The target was a bacterial HEPN domain-containing protein.

Target sequence: MQIYCKGMARIRDRTTGLIYEIESHELDWDTVGGDERQMGPELHYEASIEHPELGMLTWSLWEYPQGVENCHQTNISNHELIEDFDYGLEHVPEPDLWADYTLPKNPFAIFMDSYHHTGDLLADFGGNDGDHLLNRMIFSQQITALESYLGDTLRKAVLADKAAMTRLMTKDQELSKERFSLADIAKTPDIVENKIRDYLRSILYHNLPQVNFLYSAALQVGILVLAQDKAGLLKAILLRHDCVHRNGFDKDGEKLTIFTKDYVQGIADLIKNFVEAVEKQLRTRVGEA

Starting minibinder: RRRRRRRRRRERRRRRRQEEDLERDLRELKQFYAKVFQQMIEIRRNGMNNPKSRRRYRVLRILLRIVKREMQRIKELLRELRREQ

Backbone model:
Amino acid sequence: MQIYCKGMARIRDRTTGLIYEIESHELDWDTVGGDERQMGPELHYEASIEHPELGMLTWSLWEYPQGVENCHQTNISNHELIEDFDYGLEHVPEPDLWADYTLPKNPFAIFMDSYHHTGDLLADFGGNDGDHLLNRMIFSQQITALESYLGDTLRKAVLADKAAMTRLMTKDQELSKERFSLADIAKTPDIVENKIRDYLRSILYHNLPQVNFLYSAALQVGILVLAQDKAGLLKAILLRHDCVHRNGFDKDGEKLTIFTKDYVQGIADLIKNFVEAVEKQLRTRVGEA
Amino acid sequence: RRRRRRRRRRERRRRRRQEEDLERDLRELKQFYAKVFQQMIEIRRNGMNNPKSRRRYRVLRILLRIVKREMQRIKELLRELRREQ
Repeated sequence: MQIYCKGMARIRDRTTGLIYEIESHELDWDTVGGDERQMGPELHYEASIEHPELGMLTWSLWEYPQGVENCHQTNISNHELIEDFDYGLEHVPEPDLWADYTLPKNPFAIFMDSYHHTGDLLADFGGNDGDHLLNRMIFSQQITALESYLGDTLRKAVLADKAAMTRLMTKDQELSKERFSLADIAKTPDIVENKIRDYLRSILYHNLPQVNFLYSAALQVGILVLAQDKAGLLKAILLRHDCVHRNGFDKDGEKLTIFTKDYVQGIADLIKNFVEAVEKQLRTRVGEA
Repeated sequence: RRRRRRRRRRERRRRRRQEEDLERDLRELKQFYAKVFQQMIEIRRNGMNNPKSRRRYRVLRILLRIVKREMQRIKELLRELRREQ
């Protein structure tokens, strides 16, 4: 997407001393970074141009919770950035943009933050039509937030608990087949923990039956029984597939019109209640230990 | 009947419709992204001296991330659709 900037950049060729000018409209900025696991993530923008004399020139801009920082990478051994674009930043020191914001510190807090912010987005920007593009996008984000919660929570709980790791390795068909030589173990003392971490990262956390098995095997907590409306949740996951892979059309080529504000909010609440029930069950498990 | 010819014609129409829909959505998202980004710049320029302005900025940042991801997904679908031609 476009970054707002104006003016021109001036770049010196270190070998010849010649100065080249690049106007802001010559750059096509792409958004290249972001982490789906945490709401309030930094955005990373890049723009590159292949210059006939200077070669590849790259600009980077980072936005993150505390403000905007321009970080550019034009210092290849052959050139020097001597003047940059105007990015519309103020010279006066700005207030701390996040002074009253505390970053969420655990997967449940991250999920709840996402739930509230996407609710605000739906209210402020959502449309009344069931095929409204933003409604469908917010719906997809709600499923992603669930996946992130389930994945992060499982990994954190399993890796902090040797008994849970042992139960998982014993009961999981893929992990129970893994073998290591004595040389492997000597070379990498944490090889078992690393393997479990990598395996748990490879799991598709919208595959709720598989995730339910992993929670049951490792943490002795069945999660699917905690869903108030299991069929509605599983249907929502199937609809998300169409949002991502068919741009909101079903397999028969018909545009999905189910994404009204009421439906999307209802699914958000269904997911929230499910996450709260899972979290409560996990806290009961730890309190008893 | 000539099922093979009807099938090819329906398939070509479907792909053309899909490509046009994706291109329209991408264009709308680019415009929406720019609009939201301008609102964020305006909030910064007004000084962000109250919690409501700072919360609004944070919410708009999340919206930009969601829009960015959707644009990337649409670009990928367009690449896949065009490769099959």

All structures and binding effects described here were computed rather than measured, and they may be mistaken.

## Trial 1: positions 62 and 70

The binder was first modified through I62->R and E70->R, and its predicted affinity fell steeply. These helix 2 residues had rested against target H117 and M137, respectively. The mutant docked differently, with R62 beside target L97 and R70 hydrogen-bonded to target N247. The added positive charge probably suited the original site poorly. The starting design remained the incumbent.

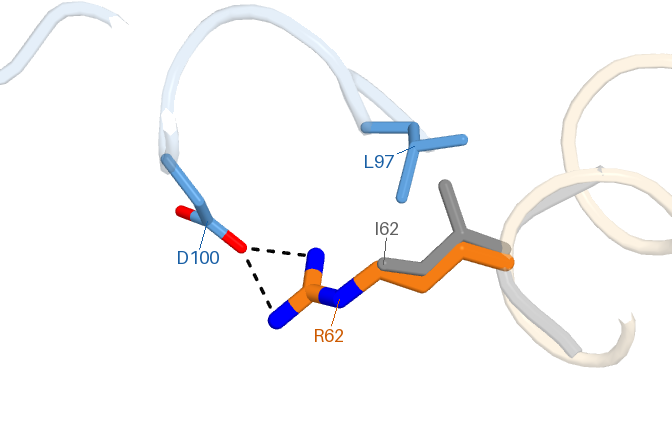
I62->R near target L97 and D100, with the old side chain gray, the new one orange and target residues blue. Each close-up shows one of several predicted models, with close polar atoms joined by dashes; the text counts only contacts that most of the models share.

## Trial 2: positions 74 and 77

I74->N and L77->K weakened predicted binding. Position 74 only grazed target N247, before and after. K77 turned leucine's faint contacts into a backbone hydrogen bond with target V244 and packing against H245, but the binder shifted. These gains did not explain the loss, and the pair was dropped.

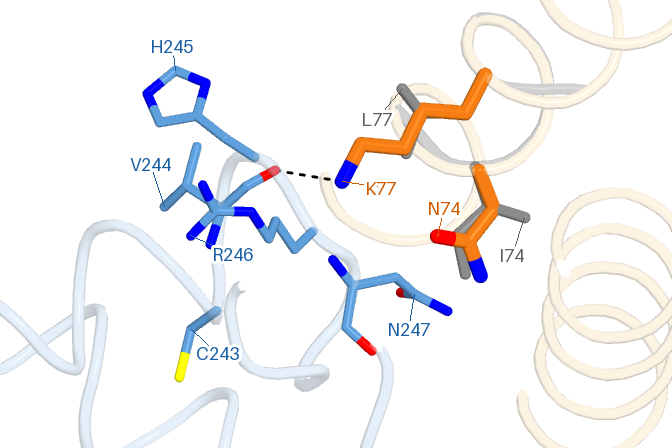
I74->N and L77->K beside target V244, H245 and N247.

## Trial 3: positions 54 and 58

As a result of R54->A and R58->I, predicted affinity was neither gained nor lost. A54 touched target W98 but gave up arginine's contact with L97 and salt bridge to D100. I58 stayed against target W98 and Y101 and added P65. New nonpolar contacts may have offset lost charge pairing. The incumbent stood.

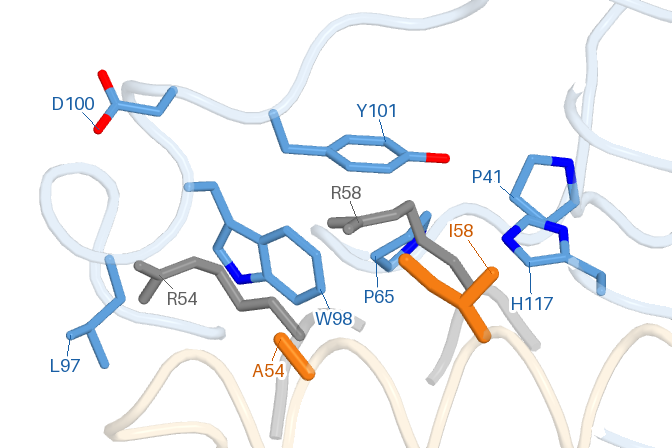
R54->A and R58->I near target L97, W98, D100 and Y101.

## Trial 4: positions 69 and 73

The R69->G, R73->M variant showed a large predicted loss relative to the incumbent. G69 lost the hydrogen bond to target Q141. M73 still touched target V244 but could not reproduce arginine's hydrogen bonds to N247 and the backbone of C243 and V244. Losing these anchors probably hurt, as might glycine's tendency to loosen helices. Both were discarded.

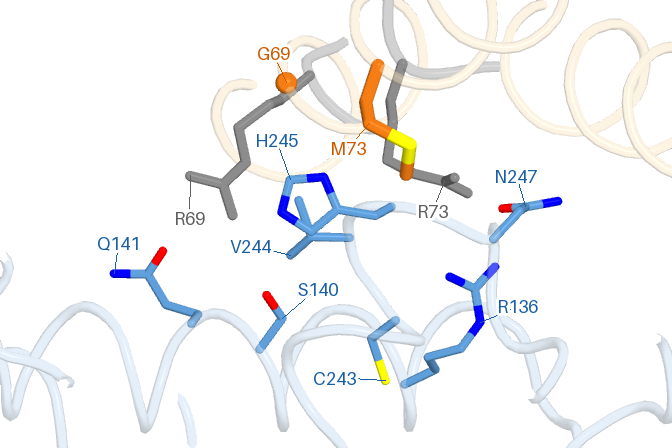
R69->G and R73->M near target Q141, C243, V244 and N247.

## Trial 5: positions 21 and 58

When the binder took on D21->S and R58->I, its modelled engagement was enhanced. S21, in helix 1, stayed against target F249 but lost aspartate's hydrogen bond to N247 and salt bridge to K255. I58 retained contact with target W98 and Y101. Uncharged side chains may have suited these aromatic neighbours better, though neither mutation was tested alone. This became the incumbent.

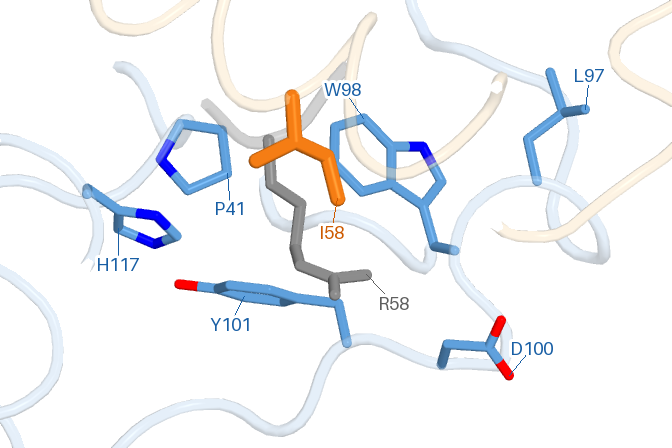
R58->I beside target W98 and Y101.

## Trial 6: positions 32 and 65

For F32->N with R65->Q, the prediction was weaker binding. F32 had lain against target F125, while R65 had only brushed target D35 and Q38 through G40. Neither replacement held a lasting contact, and the binder moved. Losing the aromatic pairing seemed the likelier cause. The incumbent was kept.

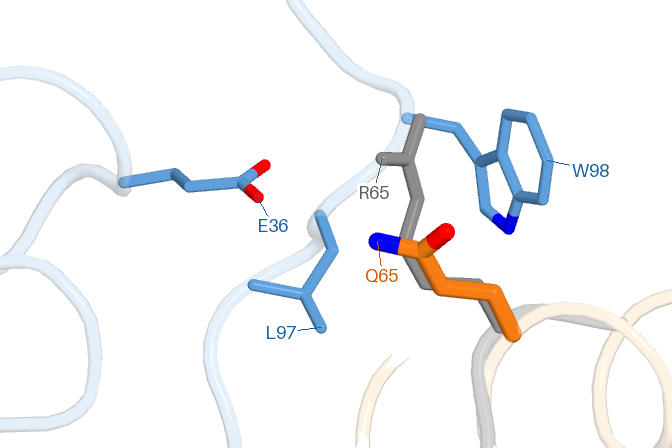
R65->Q with target E36, L97 and W98.

## Trial 7: positions 59, 65 and 73

The binder was next altered through V59->I, R65->Y and R73->M, and its predicted affinity fell. I59 extended valine's contact with target L121 to H117 and D120, while Y65 found no stable partner. M73 again lacked arginine's hydrogen bonds, a plausible but unisolated cause of the decline. None was retained.

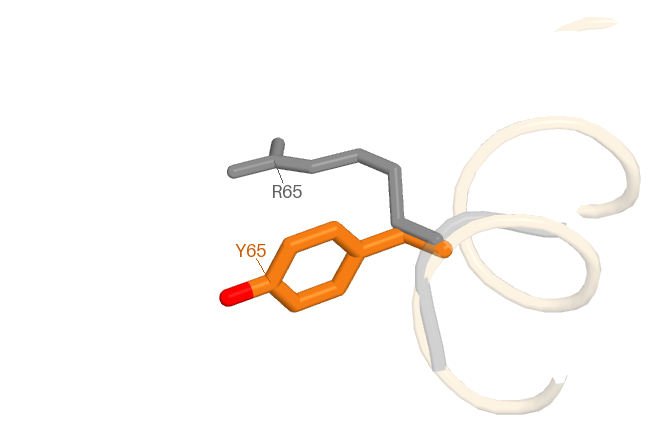
R65->Y, with no target residue close enough to be drawn.

## Trial 8: positions 21, 51 and 58

S21->W, P51->N and I58->W greatly weakened predicted binding. W21 touched target K255 as well as F249, and position 51 remained peripheral. W58 lost isoleucine's contacts with target W98 and Y101, while binder I62 and L63 parted from target H117 and F125. Tryptophan may have been too bulky at position 58. The incumbent stayed.

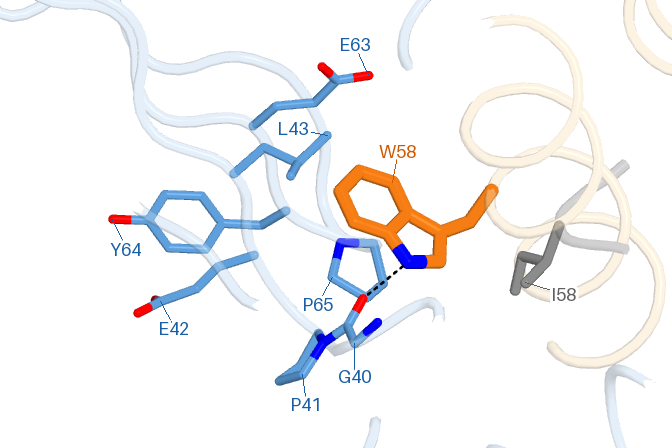
I58->W near target P41, L43, E63 and P65.

## Trial 9: positions 59 and 76

As a result of V59->L and E76->R, the binder gained predicted affinity. Valine had touched target L121, and leucine also reached H117 and D120. Position 76 made no lasting contact in either form. Fuller packing was a plausible explanation, although isoleucine had reached the same residues in an unsuccessful combination, and the charge reversal might have helped indirectly. Both were carried forward.

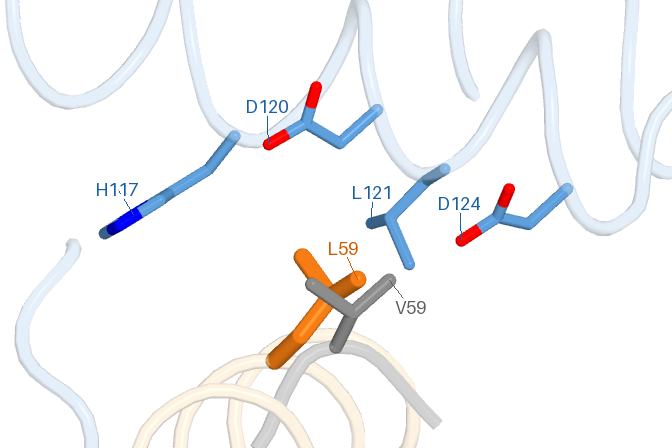
V59->L beside target H117, D120, L121 and D124.

## Trial 10: positions 14, 17 and 18

The variant carrying R14->I, R17->K and Q18->I showed a predicted gain over the incumbent. These helix 1 positions had scarcely engaged the target. Now I14 lay against target D252 and G253, I18 against R246 and F249, and K17 touched F249 while hydrogen-bonding to the G253 backbone. Binder R10 also formed a salt bridge with target D252. Together, the mutations apparently extended the interface along this loop, and the variant became the incumbent.

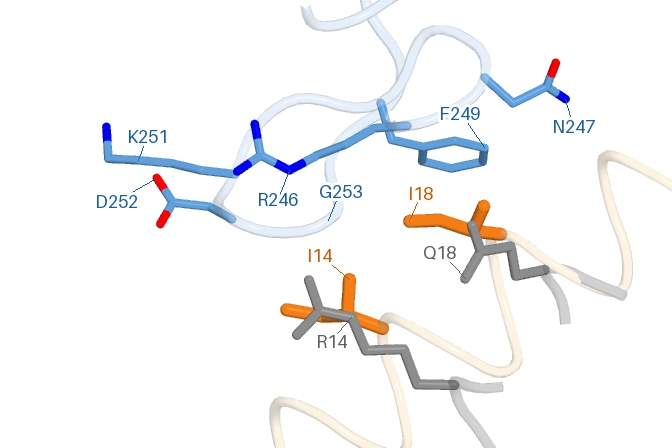
R14->I and Q18->I beside target R246, F249, D252 and G253.

## Trial 11: positions 22, 33 and 64

With L22->G, Y33->L and L64->K, modelled engagement was preserved. G22 kept little of leucine's contact with target N247, position 33 stayed off the interface, and the previously unengaged position 64 now skimmed target Q2 and L43. The L22 contact thus seemed dispensable in this combination. The incumbent was unchanged.

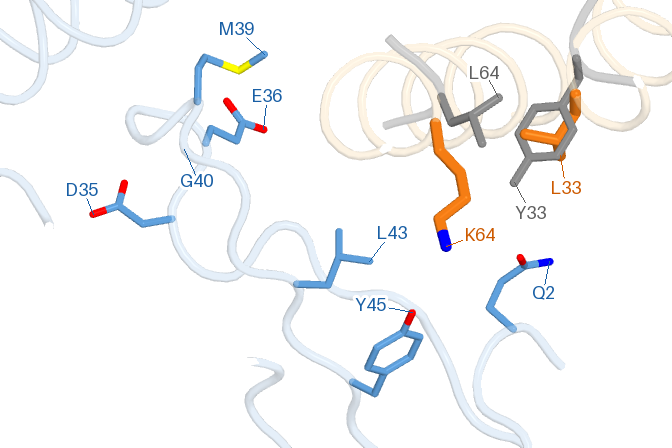
Y33->L and L64->K, shown with target Q2, M39 and L43.

## Trial 12: positions 18 and 33

For I18->V with Y33->K, the prediction was no real difference. V18 maintained isoleucine's contacts with target R246 and F249, suggesting that a smaller branched side chain sufficed. Position 33 again had no partner. Neither was adopted.

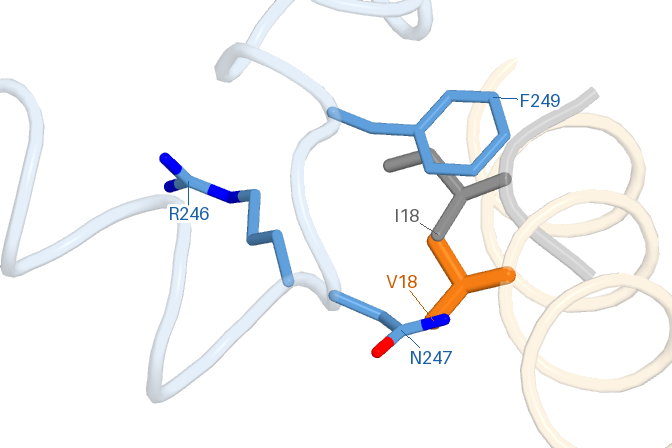
I18->V beside target R246, N247 and F249.

## Trial 13: positions 61, 68 and 73

The binder was modified through R61->G, K68->I and R73->Q, and its predicted affinity held steady. G61 lost packing and a backbone hydrogen bond with target P41, while position 68 remained unengaged. Q73 lost the bond to target N247 but, unlike methionine, preserved those to the C243 and V244 backbone, suggesting that these mattered more. The incumbent remained.

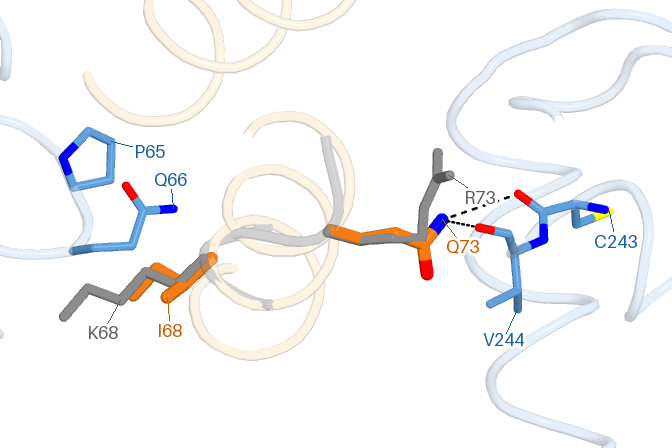
K68->I and R73->Q, shown with target P65, Q66, C243 and V244.

## Trial 14: positions 51 and 75

P51->Y and K75->R had no appreciable effect on predicted binding. Y51 lost proline's slight contact with target D100, and position 75 touched nothing consistently in either form. Both apparently lay outside the main interface, and neither was kept.

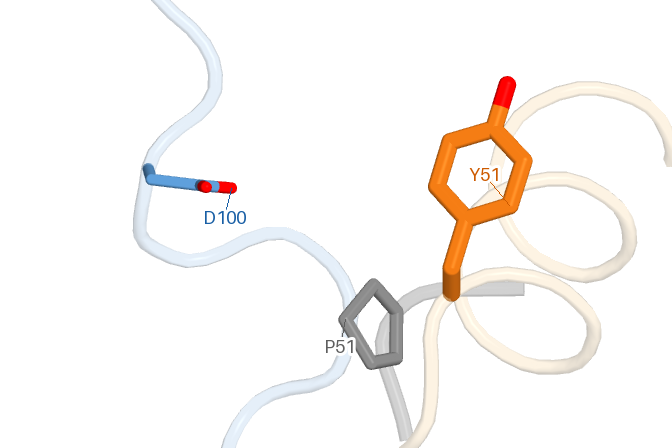
P51->Y near target D100.

## Trial 15: positions 37, 63 and 64

As a result of F37->Y, L63->A and L64->I, predicted affinity neither rose nor fell. A63 surrendered most of leucine's packing against target L121 and F125. Y37 and I64, at previously unengaged positions, reached target M1 and L43, respectively, and may have compensated. The incumbent was retained.

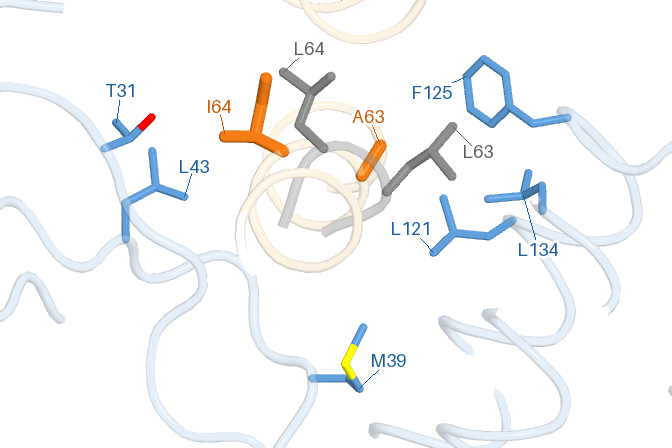
L63->A and L64->I near target L43, L121 and F125.

## Trial 16: positions 51 and 56

The P51->D, R56->K variant showed predicted parity with the incumbent. D51 had no steady partner. K56 lost arginine's salt bridge to target D124 and most of its contact with F125, while binder R54 lost its bridge to target D100. These charge pairs apparently contributed little, and the mutations were set aside.

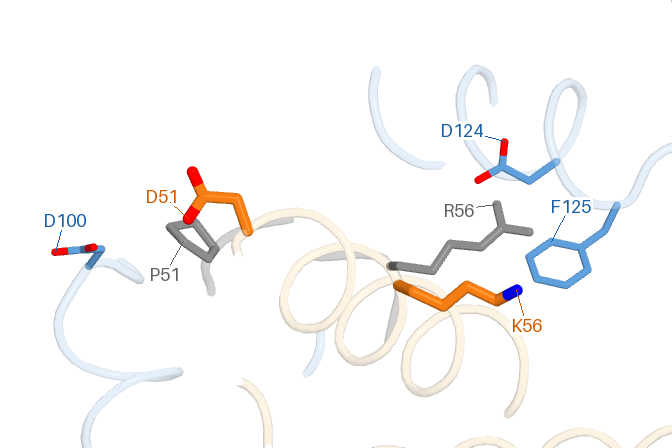
P51->D and R56->K near target D100, D124 and F125.

## The final design

The best design came from trial 10 and carried R14->I, R17->K, Q18->I, D21->S, R58->I, V59->L and E76->R. Its modelled interface was confident, and it was predicted to bind far better than the starting design.

Final sequence: RRRRRRRRRRERRIRRKIEESLERDLRELKQFYAKVFQQMIEIRRNGMNNPKSRRRYILLRILLRIVKREMQRIKRLLRELRREQ

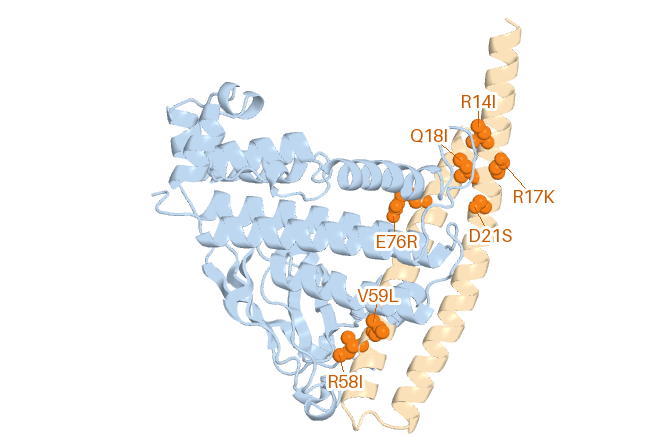
The final complex, with the target pale blue, the binder pale orange and the mutated side chains as orange spheres.

## What the target favored

Because mutations always came in groups, individual preferences remained inferences. On binder helix 1, the predictions favored branched nonpolar residues at 14 and 18, lysine at 17 and a small uncharged residue at 21, all around the target's R246 to G253 stretch. They also favored keeping F32 against target F125.

On helix 2, they favored isoleucine at 58 against target W98 and Y101, leucine at 59 against L121, and a hydrogen-bond donor such as arginine or glutamine at 73 for the C243 and V244 backbone. Binder positions 33, 51 and 75 appeared tolerant.

The predictions argued against combinations that put arginine at 62 and 70, tryptophan at 21 and 58, asparagine at 32, glycine at 69, methionine at 73, or polar residues at 74 and 77.